Nanobody design against a YchJ-like protein

The target was the YchJ-like middle NTF2-like domain-containing protein from Actinomycetes, possibly a single domain of it.

Target sequence: MTVEEPATAEALMRSRFRAFRDGDAAWLLRTWHPTTAPESLDLTGGPDWRGLQIVDTEAGGPDDTTGIVEFRATYRQSDGGIGVQHERSRFVREDGRWFYVDGDVT

Starting nanobody, numbered sequentially along the chain: QWQLVESGGGLVQAGGSLRLSCTASGFTLTPYVMGWYRQTAGNEREWVAFINYRGRTLYADSVKGRFTISRDNAKNTVYLQMNSLKPEDTAVYYCAARDYDVYYKRHWGQGTPVTVSS

All structures and changes in binding were computed predictions, not laboratory measurements.

1. R56S and Y100F were predicted to be helpful and were carried forward. In the binder's CDR2, serine kept the arginine's hydrogen bond to target T35 but gave up its packing against P34 and T35. In CDR3, phenylalanine rested on target P38 as tyrosine had. A small polar residue seemed sufficient at 56, though neither mutation could be credited alone.

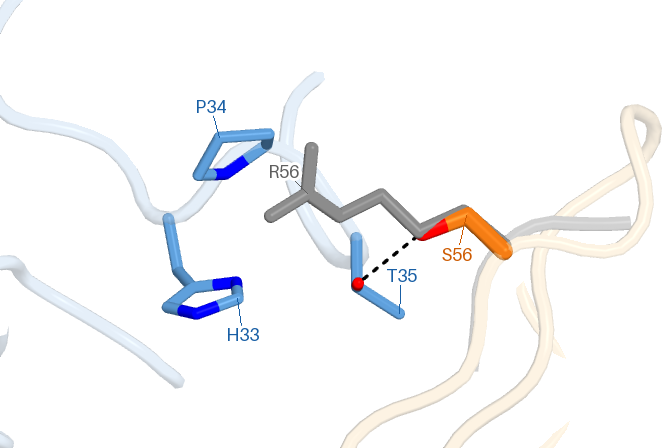
R56S beside target H33, P34 and T35, with the old side chain gray, the new one orange and the target residues blue. Each close-up shows one of several predicted models, with close polar atoms joined by dashes; some don't hold up in repeat predictions, and the text doesn't count them.

2. L58S and F100M were strongly disfavored by the calculation. In the current lead, CDR2 residue L58 lay against target H33, T35 and V101, and binder F100 against target P38. The variant could not be placed reliably, but serine was plausibly too small and polar to cover the leucine's patch.

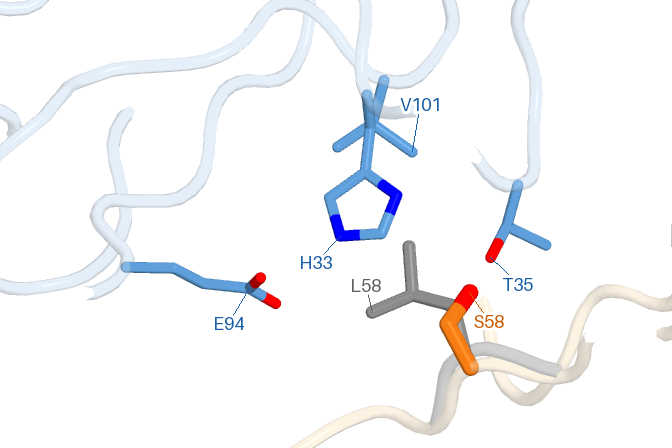
L58S, overlaid on the earlier pose, near target H33, T35 and V101.

3. N52D and S56G, both in CDR2, were predicted to be very harmful. Binder N52 had hydrogen-bonded to the backbone of target P34 and T35, and binder S56 to target T35. No dependable pose emerged. Neither aspartate nor glycine offers a side-chain hydrogen-bond donor, which may have loosened the hold on this loop.

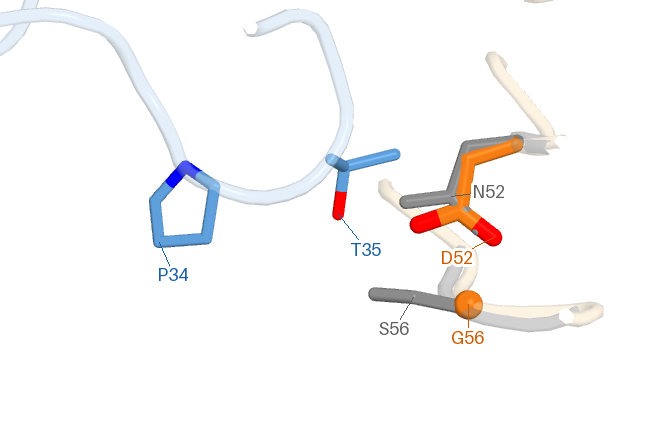
N52D and S56G, overlaid on the earlier pose, beside target P34 and T35.

4. V33S and Y104F were heavily disfavored. The binder's V33, in CDR1, had touched target T36, and its Y104, in CDR3, had touched target V105. The new complex was too uncertain to interpret, although losing nonpolar contact with the methyl group of T36 was one possible cause.

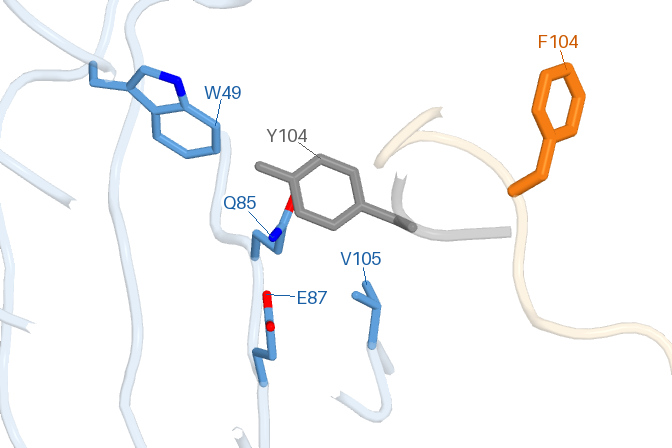
Y104F, overlaid on the earlier pose, near target E87 and V105.

5. For R54G and T57F, the calculation predicted great harm and gave no trustworthy pose. In CDR2, R54 had formed a salt bridge with target E39, which glycine could not replace. Binder T57 had bonded to target T35 through its backbone, so any cost from phenylalanine may have come from bulk or altered loop shape.

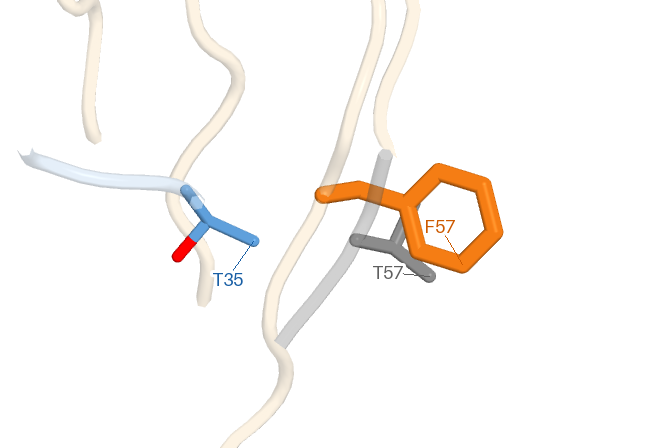
T57F beside target T35.

6. The calculation favored V33I and V102S, and both joined the current lead. Isoleucine sat against target T36 as valine had, perhaps filling the space better with its extra carbon. Binder position 102, in CDR3, had no consistent target contact before or after, but its neighbor Y103 gained packing against target L41, so an indirect effect was also possible.

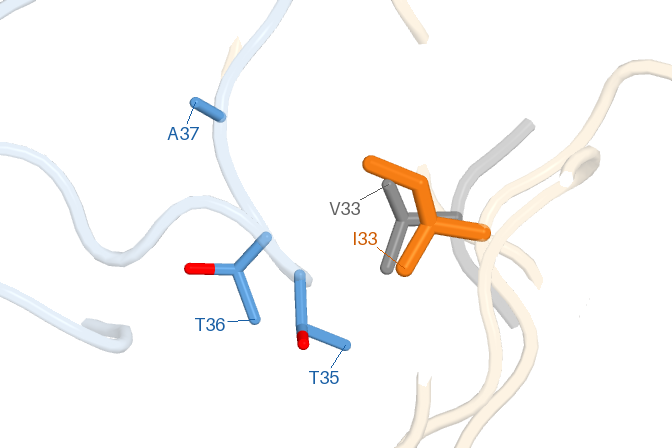
V33I beside target T35, T36 and A37.

7. Y103R and Y104F were predicted to be harmful. Binder Y103 had spanned target W32, P38 and L41, whereas arginine reached only W32. Binder F104 kept the tyrosine's contacts with target E87 and V105. Trading an aromatic ring for a charged chain on a nonpolar patch seemed the likelier problem.

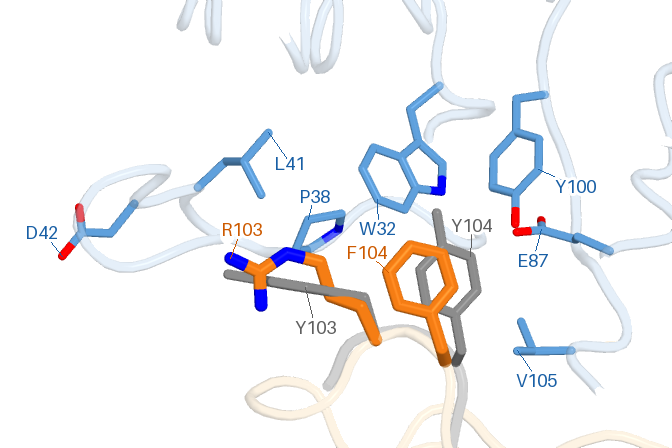
Y103R and Y104F among target W32, P38, L41, E87 and V105.

8. N52Y and T57S were sharply disfavored, leaving no credible binding geometry. Both original CDR2 residues had hydrogen-bonded to target T35, N52 to its backbone. Tyrosine may have been too large for the asparagine's place against that loop.

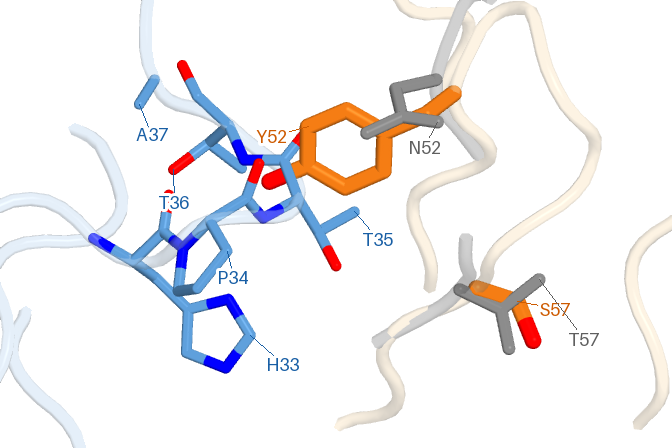
N52Y and T57S, overlaid on the earlier pose, along target H33 to A37.

9. S56Q and Y103W were predicted to do substantial harm. They enlarged both the binder serine bonded to target T35 and the binder ring lying on target W32, P38 and L41. Either site might have lacked room, but the modelled complex was too doubtful to tell.

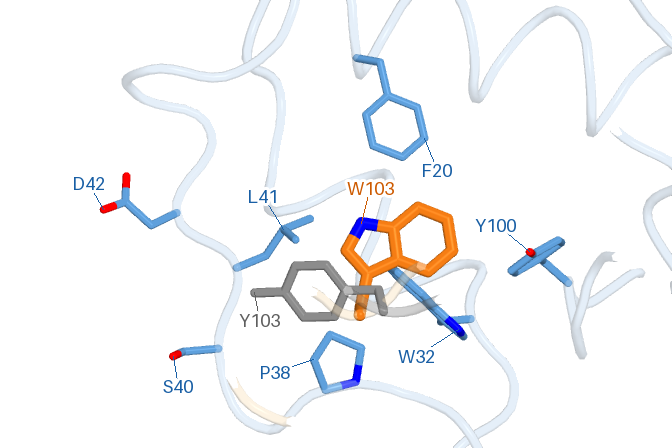
Y103W among target F20, W32, P38 and L41.

10. T30S and F100K were favored by the calculation and became part of the current lead. Neither residue at CDR1 position 30 engaged the target steadily, and by now binder F100 did not either. K100 packed against target E39 and formed a salt bridge and a backbone-to-backbone hydrogen bond with it. Binder D101 gained a hydrogen bond to target S40, although it also came near the like charge of E39, and binder Y53 lost its E39 contact. Pairing lysine with this acidic loop residue was the most plausible source of the gain.

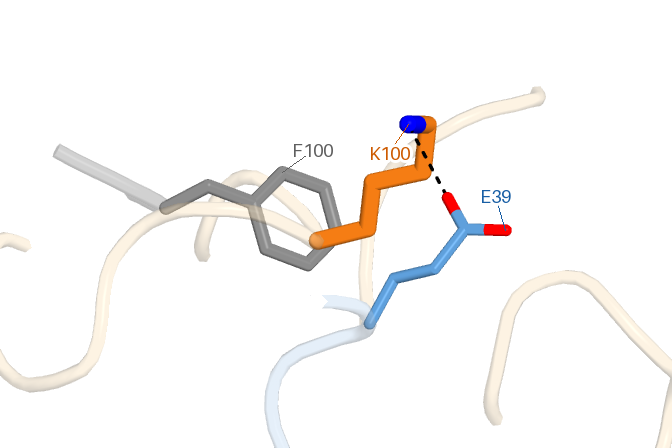
F100K beside target E39, with the earlier binder overlaid on the variant's pose.

11. S56R and K100Y, which restored two starting residues, were predicted to be harmful. Arginine kept the hydrogen bond to target T35 and regained packing there and on P34. Tyrosine made no lasting contact, and the bond from binder D101 to target S40 disappeared. Losing the lysine's hold on target E39 probably outweighed the contacts recovered.

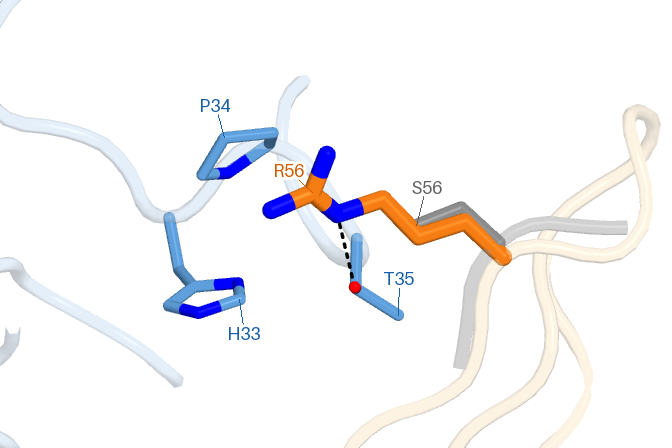
S56R beside target H33, P34 and T35.

12. The calculation strongly disfavored L58Y and S102R. Binder L58 had fitted against target H33, T35 and V101, while binder S102 only grazed target P38. With no reliable placement for the variant, crowding by either larger side chain remained a guess.

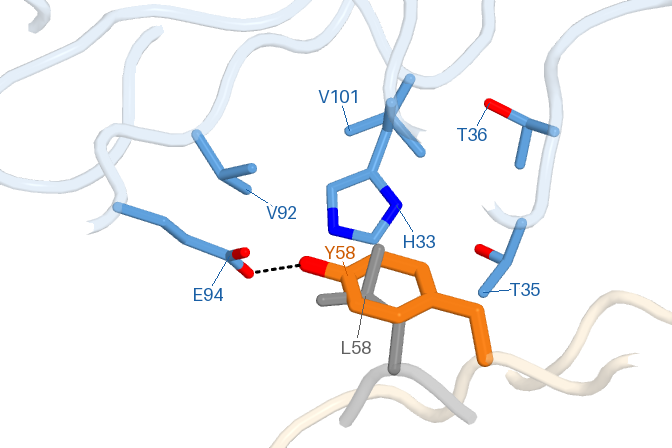
L58Y near target H33, T35, V92 and V101.

13. D101E and R106K, both in CDR3, were predicted to be harmless but brought no gain, so the current lead stayed. Lysine preserved the arginine's salt bridges to target D102 and D104 and its hydrogen bond to the backbone of target G103, suggesting that either positive residue could serve. Glutamate lost the bond to target S40 but also escaped the like charge of target E39, effects that may have offset each other.

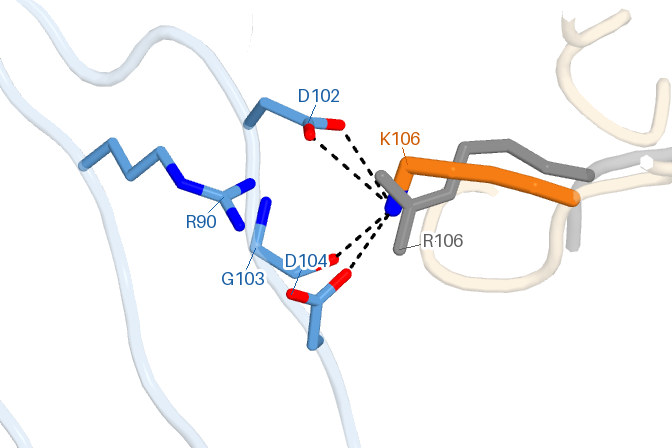
R106K near target R90, D102, G103 and D104.

14. F50V and Y103A were disfavored. In CDR2, F50 had covered target T36, V101 and D102, but valine reached only T36. Alanine kept contact with target W32 and lost F20 and L41. Hydrogen bonds from binder N52, S56 and T57 to the target loop also vanished, suggesting that one or both rings helped seat the wider interface.

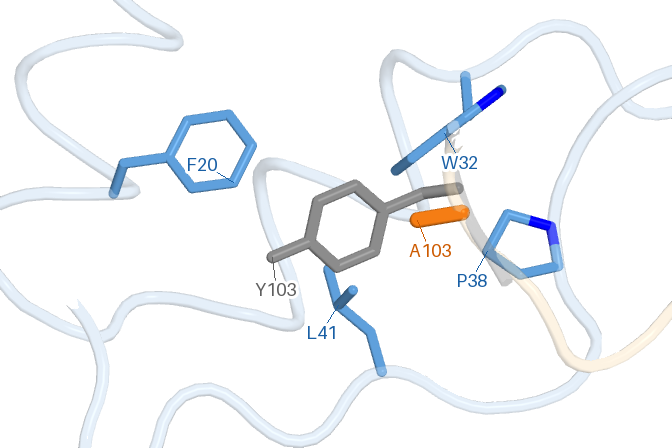
Y103A among target F20, W32, P38 and L41.

15. I33T and Y103M were predicted to be highly harmful, and no convincing pose was found. Threonine added polarity where isoleucine had met target T36, and methionine replaced the flat ring against target F20, W32 and L41. Either could have disturbed the packing.

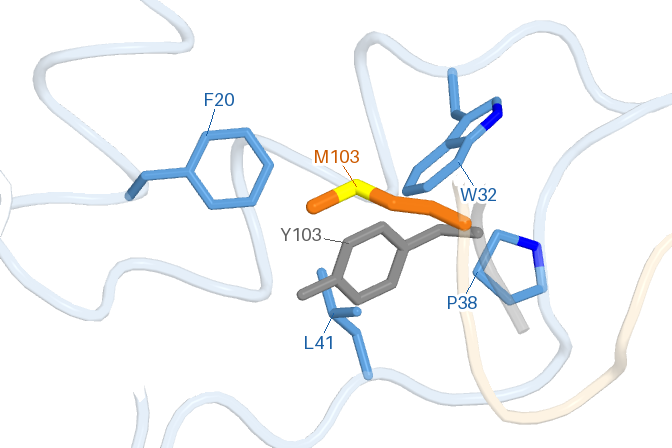
Y103M among target F20, W32, P38 and L41.

16. The calculation disfavored S56Q and Y103F. Phenylalanine retained the contacts with target F20, W32 and L41. Glutamine merely brushed target P34 and T35 and lost the serine's hydrogen bond. Binder T57 and R54 also lost their bonds to target T35 and E39, respectively. This pointed toward a disturbed CDR2, without excluding a role for the tyrosine hydroxyl.

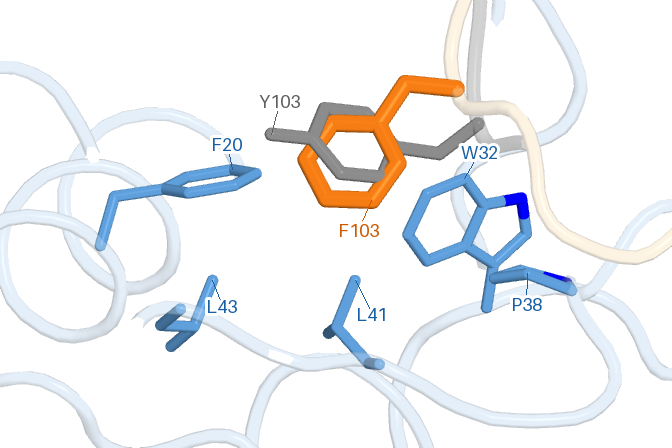
Y103F among target F20, W32, P38 and L41.

17. L58I and Y104F were predicted to be harmful. Isoleucine still met target H33 and T35 but touched V92 in place of V101. Binder F104 reached target V105, where the tyrosine by then had no persistent contact. Leucine's shape may have fitted better, but the contacts did not clearly explain the result.

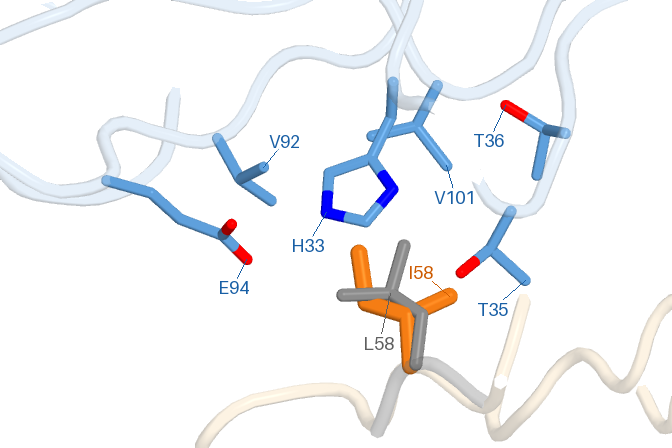
L58I near target H33, T35, V92 and V101.

The best design came from round 10 and carried T30S, V33I, R56S, Y100K and V102S. The calculation favored it strongly over the starting nanobody and modelled its interface with confidence.

Final sequence: QWQLVESGGGLVQAGGSLRLSCTASGFTLSPYIMGWYRQTAGNEREWVAFINYRGSTLYADSVKGRFTISRDNAKNTVYLQMNSLKPEDTAVYYCAARDKDSYYKRHWGQGTPVTVSS

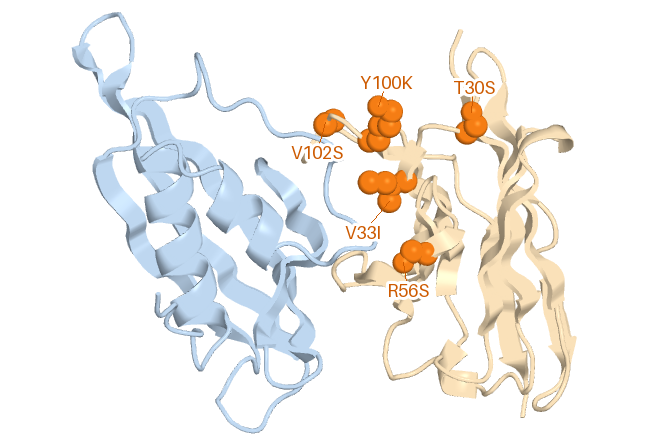
The final complex, with the target pale blue, the binder pale orange and side chains that differ from the start as orange spheres.

Because mutations came in pairs, preferences at single positions were inferences. Around the target's H33 to T36 loop, the predictions favored compact hydrogen-bonding binder residues (N52, S56 and the backbone of T57) surrounded by nonpolar ones (I33, F50 and L58). They also favored positive binder side chains at 54 and 100 facing target E39, and tyrosine at binder 103 on the patch formed by target F20, W32 and L41. Either arginine or lysine at binder 106 suited target D102 and D104. The binder framework was never varied, but its Y37 bonded to target D102 and its E44 to W47 stretch met target R88, R90, V92 and V101.

The predictions argued against polar residues at binder 33, acidic or bulky ones at 52, glycine or long side chains at 56, shrinking F50, replacing L58 or Y103, and removing the positive charges beside target E39. Binder mutation Y104F appeared only in disfavored pairs, so the calculations supported keeping that tyrosine too.